The starting design is a 121-residue nanobody, modelled against a homeobox domain-containing protein from the nematode Meloidogyne incognita. All structures and binding effects here are computed; none is measured.

Target sequence: MFSEKSLISLLEHRFSEQKYLASTERALLASQLKIRDGQVKTWFQNRRTKWRRKIDEEESKKKSERK

Starting nanobody, numbered sequentially rather than by an antibody scheme: QVQLVESGGGLVQAGDSLRLSCAASGLTFSLYETGWFRQAPGREREFVASILRVGLTYYGTDSVKGRFAISRDNAKNTMYLQMNSLKPEDTAVYYCAATSSYDPLSDFDYWGQGTQVTVSS

Backbone model:
Amino acid sequence: MFSEKSLISLLEHRFSEQKYLASTERALLASQLKIRDGQVKTWFQNRRTKWRRKIDEEESKKKSERK
Amino acid sequence: QVQLVESGGGLVQAGDSLRLSCAASGLTFSLYETGWFRQAPGREREFVASILRVGLTYYGTDSVKGRFAISRDNAKNTMYLQMNSLKPEDTAVYYCAATSSYDPLSDFDYWGQGTQVTVSS
């Protein structure tokens, strides 16, 4: 059980609940995970980019399947 | 040249409603994720709500959820934020924003100049 896998799992769980964190929420989460506030900020930015891309890909796939 | 212009801000009393508008030129909102952010004095800019290109909406903290409603009229190239049951803690400059990019280094690329909302008790 690697601490990195546990960290990613906790971040993914929080992202499933909330796509955007206020600065106080981000700082609290960073403290709880014992990482820097900027690391949480960057992780969420990257994760939102993946999320947006996946939604766009799913919409594109739906259009292809209807044709 | 991209320009986002917010309007509809003002001074209101707690419990009042306001509707903010964001008109865009130089970009087509339907091709973008668009959203609202706010910044109170001495605080970082905070996410309020957004609309994805596919029309899904997302809201920030639970305190704005259920009181605020984001919408977009693609034919008018305009985005709205309906704010109900306003509280003094909603006092801030409200910014509209847009992003076309999947770039993880930049969340939102385009920003308006902001409109002041002040809620007195």
């Amino acid at each position: 059980m690697f601490s990195e896998k546990s960290l990613i799992s906790l971040l993914e769980h929080r992202f499933s609940e909330q796509k955007y964190l206020a600065s106080t929420e981000r700082a609290l989460l960073a403290s709880q995970l014992k990482i820097r506030d900027g690391q949480v900020k960057t992780w969420f930015q990257n994760r939102r980019t993946k999320w947006r891309r996946k939604i766009d890909e799913e919409e594109s796939k739906k259009k292809s399947e209807r044709k | 040249q991209v320009q986002l212009v917010e309007s509809g801000g003002g001074l209101v009393q707690a419990g009042d409603s306001l509707r903010l508008s964001c008109a865009a030129s130089g970009l087509t909102f339907s091709l973008y994720e668009t959203g609202w952010f706010r910044q109170a004095p001495g605080r970082e800019r905070e996410f309020v709500a957004s609309i994805l290109r596919v029309g899904l909406t997302y809201y920030g903290t639970d305190s704005v959820k259920g009181r605020f409603a984001i919408s977009r009229d693609n034919a008018k190239n305009t985005m709205y934020l309906q704010m109900n049951s306003l509280k003094p803690e909603d006092t801030a400059v409200y910014y509209c924003a847009a992003t076309s990019s999947y770039d993880p280094l930049s969340d939102f690329d385009y920003w308006g100049q902001g409109t002041q909302v002040t809620v007195s008790s």

The nanobody lies along a target helix rich in arginine. Its Glu33 (CDR1) and Asp107 (CDR3) form salt bridges with target Arg52, and Asp107 also pairs with Arg48. CDR2 covers target Trp51 and Ile55, while framework residues Phe47 and Glu44 meet target Tyr20 and Arg26, respectively. Each round mutates the current lead, initially this design. Mutated residues are always the nanobody's, and the partners they touch are the target's.

## Round 1

What follows from p.Ser50Val and p.Arg53Phe in CDR2, with p.Tyr102Gln in CDR3? Ser50 grazes target Tyr20, and the nanobody's Arg53 pairs with Asp56. Tyr102 lies against target Arg52, Arg53 and Asp56, hydrogen-bonding to the last.

Prediction: The variant scores far below the lead, with no reliable pose. Disturbing both polar links to Asp56 may be responsible.

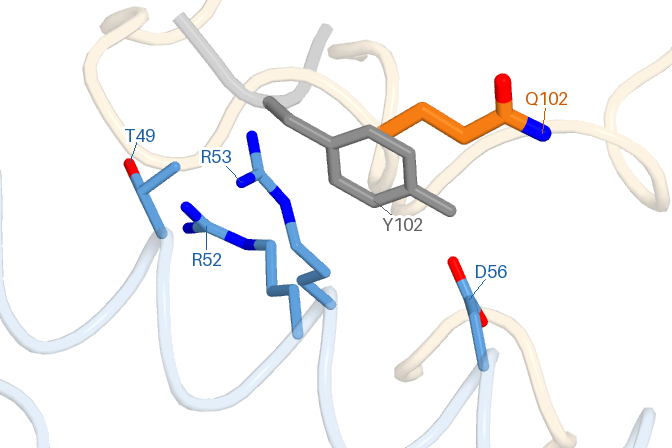
p.Tyr102Gln overlaid on the earlier pose near target Arg52, Arg53 and Asp56, with the old side chain gray, the new orange and the target blue. The close-ups each come from a single predicted structure, whose polar contacts are dashed; the text goes by what most predictions agree on, which may be fewer bonds.

## Round 2

How do p.Leu52Phe, p.Tyr102Arg and p.Ser106Asp fare? Leu52 in CDR2 rests on target Trp51 and Ile55, Tyr102 sits as before, and Ser106 in CDR3 has no lasting contact.

Prediction: Predicted binding is essentially unchanged, and the lead stays. Phe52 adds contact with target Arg52, Arg102 keeps only a backbone hydrogen bond to target Arg53, and Asp106 finds no partner. Gains and losses may cancel.

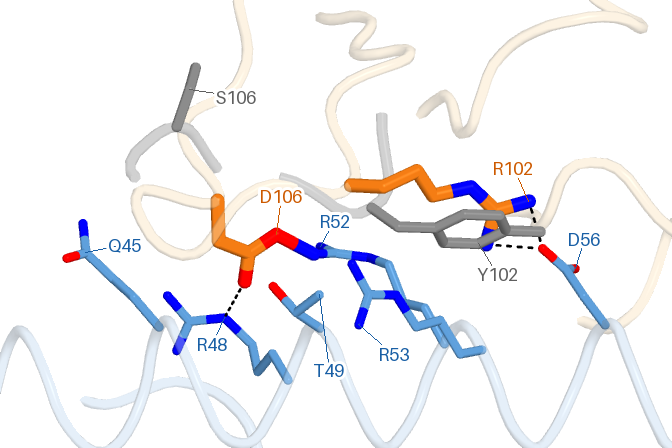
p.Tyr102Arg and p.Ser106Asp near target Gln45, Arg52, Arg53 and Asp56.

## Round 3

What if p.Leu52Phe is paired with p.Val54Ser? Both lie in CDR2, where Leu52 meets target Trp51 and Ile55, and Val54 meets Ile55 and Glu59.

Prediction: This variant scores far above the lead and replaces it. Phe52 spans target Trp51, Arg52 and Ile55, while Ser54 touches Glu59. The nanobody's Tyr58 gains a hydrogen bond to the Lys19 backbone and contact with Tyr20. A broader ring plausibly fills this patch better, and serine may suit an acidic neighbor, but neither mutation is tested alone.

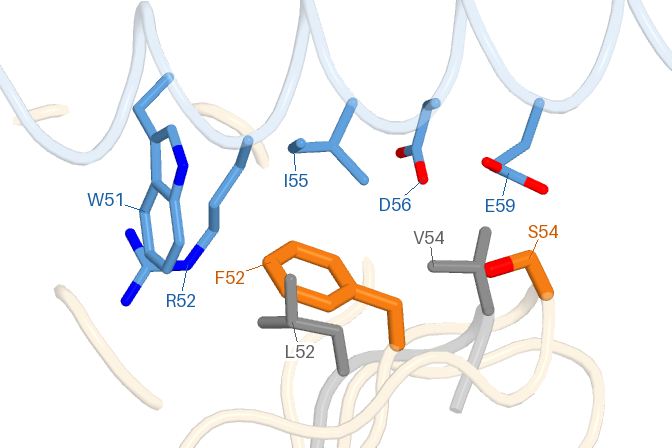
p.Leu52Phe and p.Val54Ser beside target Trp51, Arg52, Ile55 and Glu59.

## Round 4

What comes of p.Phe52Leu with p.Phe108His? Phe52 covers target Trp51, Arg52 and Ile55; Phe108 in CDR3 only brushes Tyr20 and Arg52.

Prediction: Predicted binding is sharply reduced, and no dependable pose emerges. Reduced hydrophobic coverage could explain this, through either mutation or both.

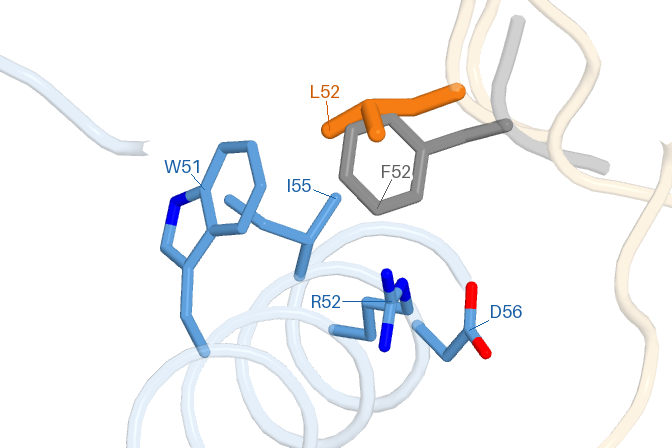
p.Phe52Leu near target Trp51, Arg52 and Ile55.

## Round 5

Where do p.Arg53Pro, p.Asp103Ser and p.Phe108Ile leave the design? The nanobody's Arg53 pairs with target Asp56. In CDR3, Asp103 skims Thr49, and Phe108 skims Tyr20 and Arg52.

Prediction: It scores far below the lead, and its placement is uncertain. Proline cannot form the salt bridge and may also distort CDR2.

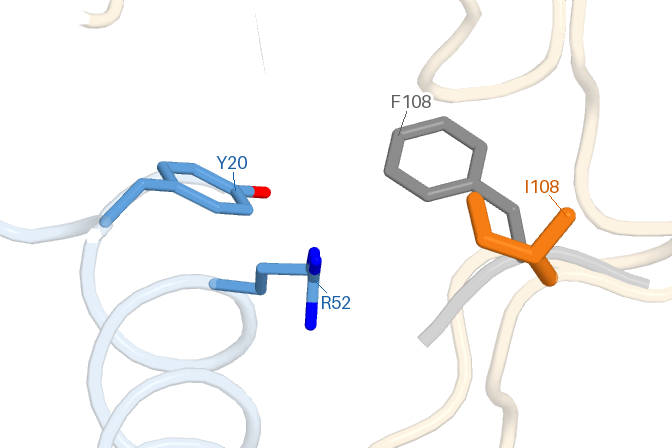
p.Phe108Ile overlaid on the earlier pose near target Tyr20 and Arg52.

## Round 6

What is the effect of p.Arg53Ile, p.Tyr58Met and p.Tyr102Asn? The nanobody's Arg53 and Tyr102 both bond to target Asp56, and Tyr102 also lies on target Arg52 and Arg53. Tyr58 in CDR2 contacts Lys19, Tyr20 and Trp51, bonding to the Lys19 backbone.

Prediction: Predicted binding is greatly reduced, without a trustworthy pose. Two rings and a charge go together, so the cause cannot be narrowed down.

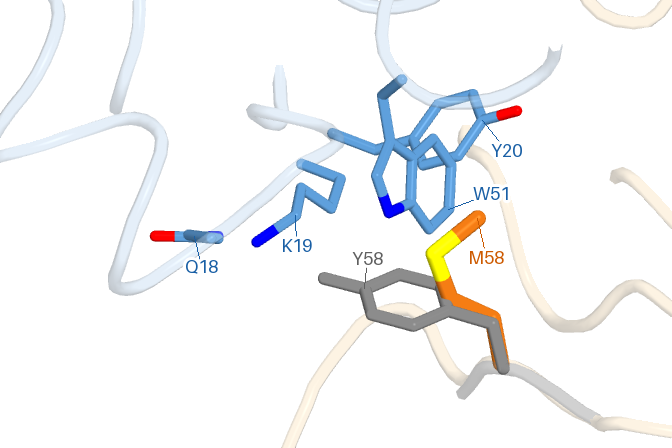
p.Tyr58Met overlaid on the earlier pose near target Lys19, Tyr20 and Trp51.

## Round 7

How does the design respond to p.Tyr32Lys in CDR1, with p.Ser101Asn and p.Leu105Thr in CDR3? None of the old residues touches the target consistently.

Prediction: Predicted binding is improved, and all three mutations carry forward in the new lead. Lys32 forms a salt bridge with target Asp56, Thr105 makes a backbone hydrogen bond to Gln45, and Asn101 has no steady partner. The nanobody's Ser54 now hydrogen-bonds to Glu59. The added charge pair is a plausible contributor, though its share is unknown.

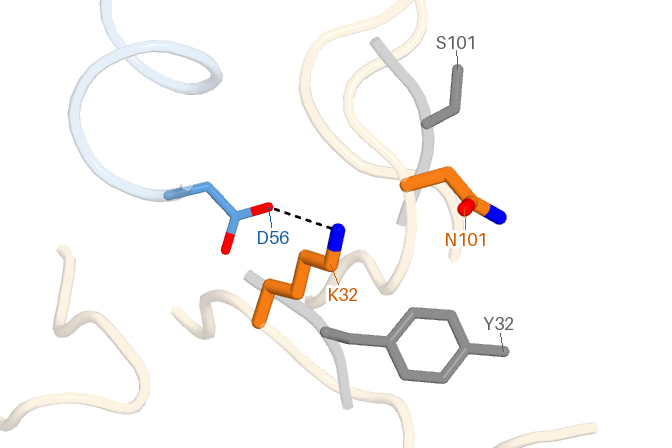
p.Tyr32Lys and p.Ser101Asn, with target Asp56.

## Round 8

What happens with p.Ser106Arg and p.Asp107Glu in CDR3? Ser106 grazes target Gln45, and Asp107 pairs with Arg48 and Arg52.

Prediction: The variant scores about level with the lead, which stays. Glu107 preserves both salt bridges and touches Gln45, while Arg106 has no stable contact. Position 107 seems to accept either acid, perhaps because the long arginines can adjust.

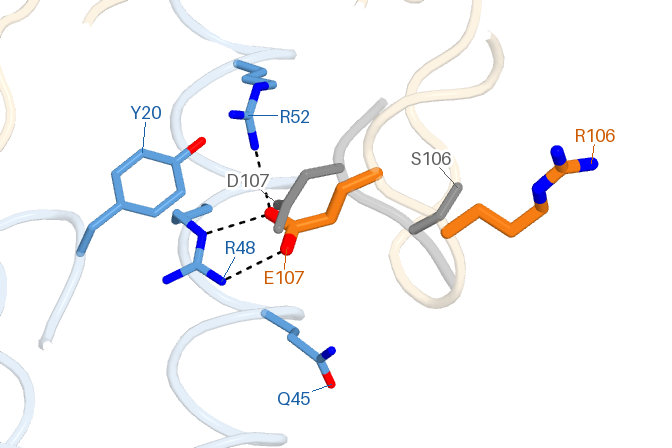
p.Asp107Glu and p.Ser106Arg near target Gln45, Arg48 and Arg52.

## Round 9

How do p.Tyr102Leu and p.Asp103Gly compare with the lead? Tyr102 lies along target Arg52, Arg53 and Asp56, with a backbone hydrogen bond to Arg53. Asp103 brushes Thr49.

Prediction: They score far below it. Leu102 retains Arg52 and Asp56 but loses target Arg53, and Gly103 gains a backbone hydrogen bond to Thr49. The nanobody's Tyr58 also loses its Lys19 bond, suggesting that the disturbance spreads beyond CDR3.

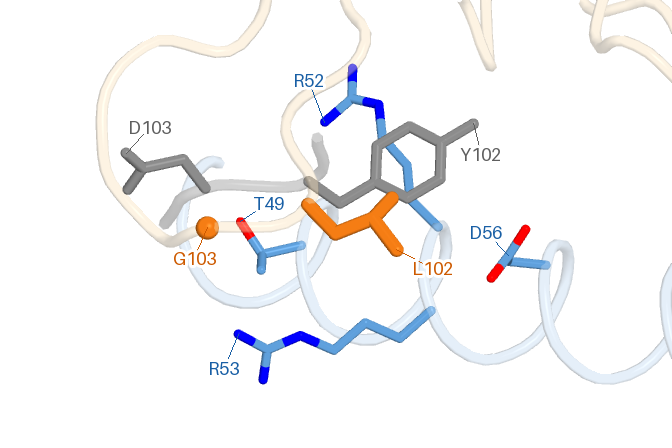
p.Tyr102Leu and p.Asp103Gly beside target Thr49, Arg52, Arg53 and Asp56.

## Round 10

And if p.Tyr102Leu comes with p.Ser54Lys? Ser54 hydrogen-bonds to target Glu59, and Tyr102 spans target Arg52, Arg53 and Asp56.

Prediction: A large reduction in predicted binding follows. Lys54 touches Glu59 without a hydrogen bond or salt bridge, and Leu102 only grazes target Arg53. Leucine may be a poor match for this charged surface, although both rounds containing it include another mutation.

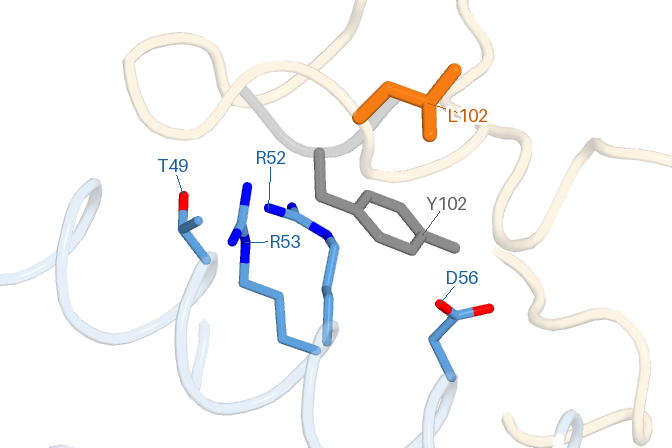
p.Tyr102Leu near target Arg52, Arg53 and Asp56.

## Round 11

What do p.Glu33Asp, p.Tyr102Phe and p.Asp103His do? Glu33 pairs with target Arg52, Tyr102 rests on the same helix, and Asp103 skims Thr49.

Prediction: The result scores below the lead. Asp33 keeps the salt bridge but sits near the like-charged target Asp56, which loses its pairing with the nanobody's Lys32. Phe102 and His103 make no lasting contact. Repulsion and the missing tyrosine hydroxyl could both matter.

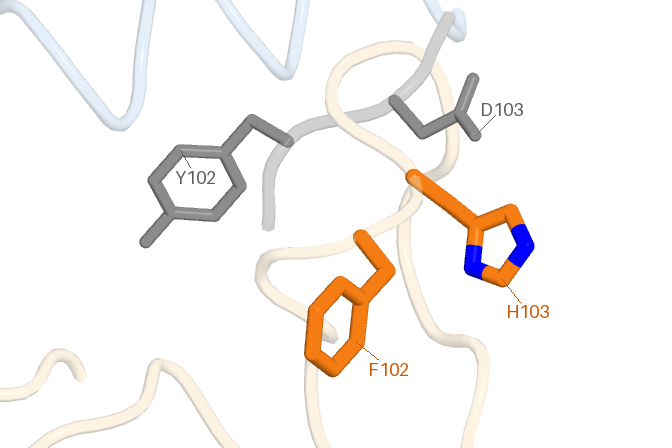
p.Tyr102Phe and p.Asp103His, with the old binder overlaid on the new pose and no target residue near enough to draw.

## Round 12

What results from p.Phe52Tyr and p.Tyr58Trp in CDR2? Phe52 covers target Trp51, Arg52 and Ile55. Tyr58 contacts Lys19, Tyr20 and Trp51 and bonds to the Lys19 backbone.

Prediction: Predicted binding is markedly reduced. Tyr52 retains only Ile55, while Trp58 loses Tyr20 and the hydrogen bond. Both residues remain aromatic, so exact shape and hydroxyl placement probably matter around target Trp51.

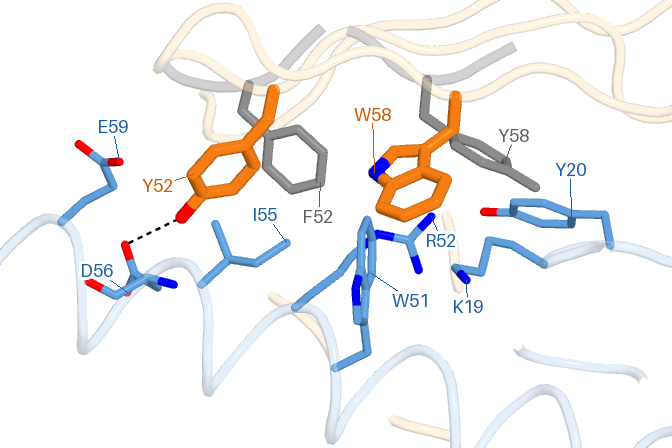
p.Phe52Tyr and p.Tyr58Trp around target Lys19, Tyr20, Trp51 and Ile55.

## Round 13

What about p.Phe52Leu, p.Tyr58His and p.Pro104Gln? Phe52 and Tyr58 both lean on target Trp51. Pro104 in CDR3 rests on Thr49 and makes a backbone hydrogen bond to Gln45.

Prediction: This combination scores below the lead. Leu52 keeps only Ile55, His58 loses Tyr20 and the Lys19 bond, and Gln104 merely brushes Thr49. The smaller CDR2 residues apparently cover less, and losing proline may loosen CDR3.

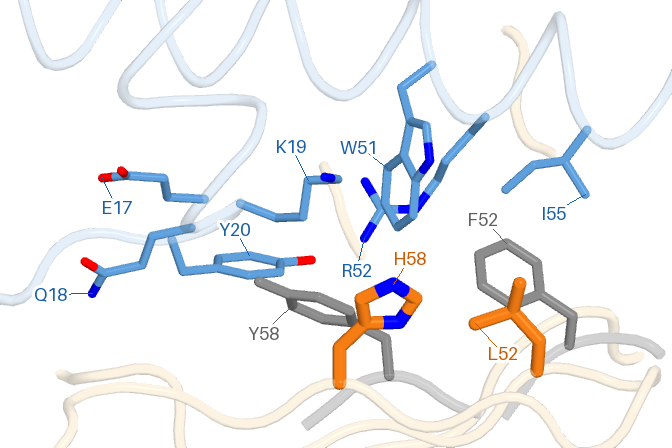
p.Tyr58His and p.Phe52Leu near target Lys19, Tyr20, Trp51 and Ile55.

## Round 14

How do p.Lys32Glu and p.Ser54Lys play out? Lys32 pairs with target Asp56, and Ser54 hydrogen-bonds to Glu59.

Prediction: Predicted binding is strongly reduced. Glu32 gives up the salt bridge and just skims target Arg52. Lys54 touches Asp56 and Glu59 and bonds to Ser60, but forms no salt bridge. Moving the positive charge thus seems not to replace the original pairing.

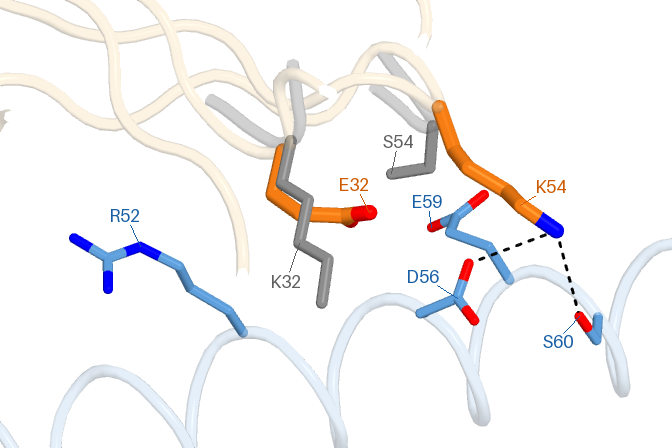
p.Ser54Lys and p.Lys32Glu near target Arg52, Asp56, Glu59 and Ser60, with the old binder overlaid on the new pose.

## Round 15

What is expected of p.Ser54Lys, p.Tyr58Trp and p.Phe108Leu? Ser54 bonds to target Glu59 and Tyr58 to the Lys19 backbone, while Phe108 grazes Tyr20 and Arg52.

Prediction: The variant scores far below the lead and has no convincing pose. Lys54 and Trp58 each lacked those hydrogen bonds in earlier rounds, which may apply here too.

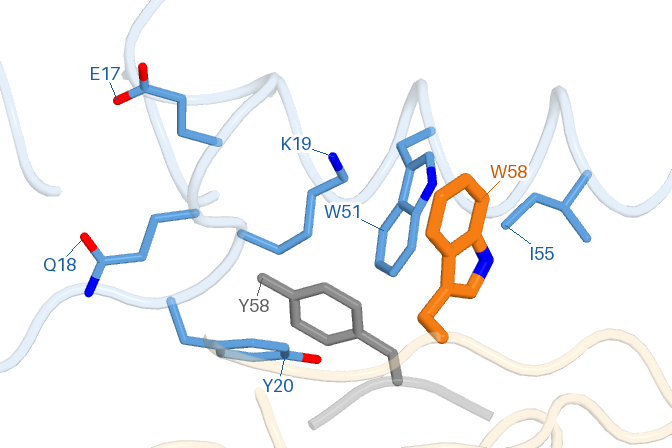
p.Tyr58Trp near target Lys19, Tyr20 and Trp51.

## Round 16

What follows from p.Glu33Gly, p.Leu56Ser and p.Asp107Tyr? Glu33 and Asp107 both pair with target Arg52, and Asp107 also with Arg48. Leu56 in CDR2 rests on Ile55.

Prediction: Predicted binding is heavily reduced, leaving the pose unresolved. Removing both acidic partners of target Arg52 is a likely cause.

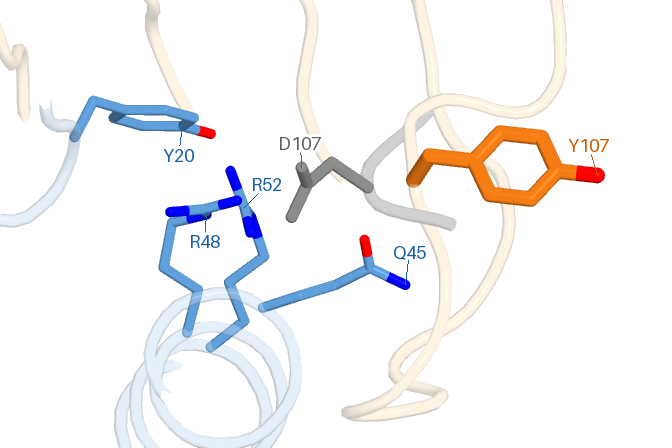
p.Asp107Tyr overlaid on the earlier pose near target Arg48 and Arg52.

## Round 17

How do p.Glu33Tyr, p.Asp103Gln and p.Asp107Trp fare? Glu33 and Asp107 supply the salt bridges to target Arg52, Asp107 also engages Arg48, and Asp103 brushes Thr49.

Prediction: They score far below the lead. Tyr33 touches target Arg52 and hydrogen-bonds to Tyr20, Gln103 skims Thr49 and target Arg53, and Trp107 has no steady contact. Neutral rings appear to be poor substitutes for acids beside these arginines.

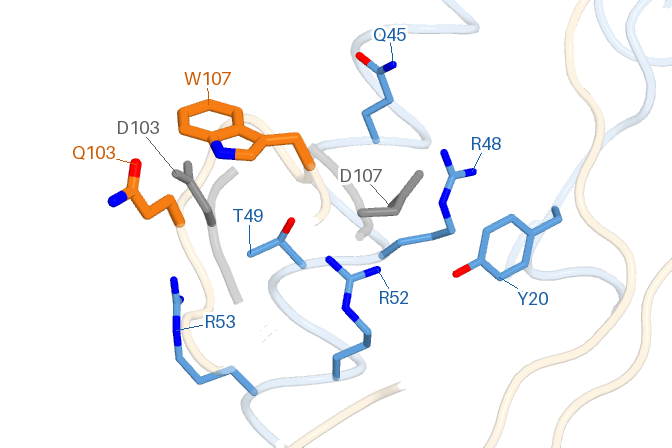
p.Asp107Trp and p.Asp103Gln near target Arg48, Thr49, Arg52 and Arg53.

## What the predictions favor

The best design is the lead from round 7, carrying p.Tyr32Lys, p.Leu52Phe, p.Val54Ser, p.Ser101Asn and p.Leu105Thr. It scores far above the start, with moderate confidence in its modelled interface.

Final sequence: QVQLVESGGGLVQAGDSLRLSCAASGLTFSLKETGWFRQAPGREREFVASIFRSGLTYYGTDSVKGRFAISRDNAKNTMYLQMNSLKPEDTAVYYCAATSNYDPTSDFDYWGQGTQVTVSS

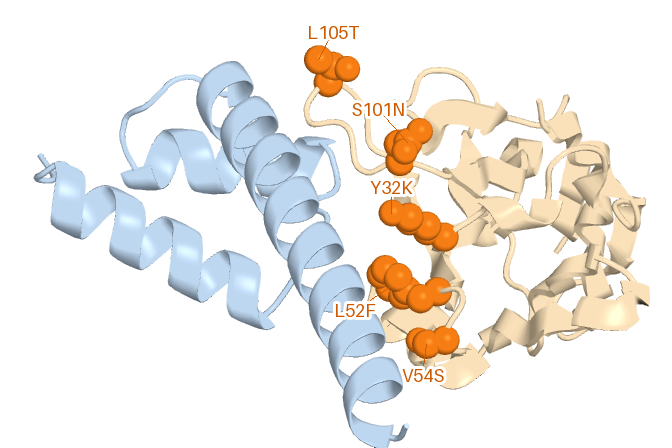
The final complex, with the target pale blue, the nanobody pale orange and side chains that differ from the start as orange spheres.

Because mutations always come in groups, preferences at single positions are inferences. The predictions favor matched charges along the target helix: glutamate at nanobody position 33 for Arg52, either acid at 107 for Arg48 and Arg52, and lysine at 32 for Asp56.

They also favor the nanobody's Phe52 and Tyr58 around target Trp51, with Tyr58 bonding to the Lys19 backbone, and a small polar Ser54 beside Glu59. In CDR3, Tyr102 suits the charged helix, although arginine is tolerated there in one combination, and Pro104 and Thr105 hold the backbone against target Gln45.

The changes to avoid, by these predictions, are neutral residues at 33 and 107, an acid at 32, lysine at 54, leucine at 102 and replacement of the rings at 52 and 58. Every variant altering the nanobody's Arg53 or Phe108 also scores far lower, so both are best retained.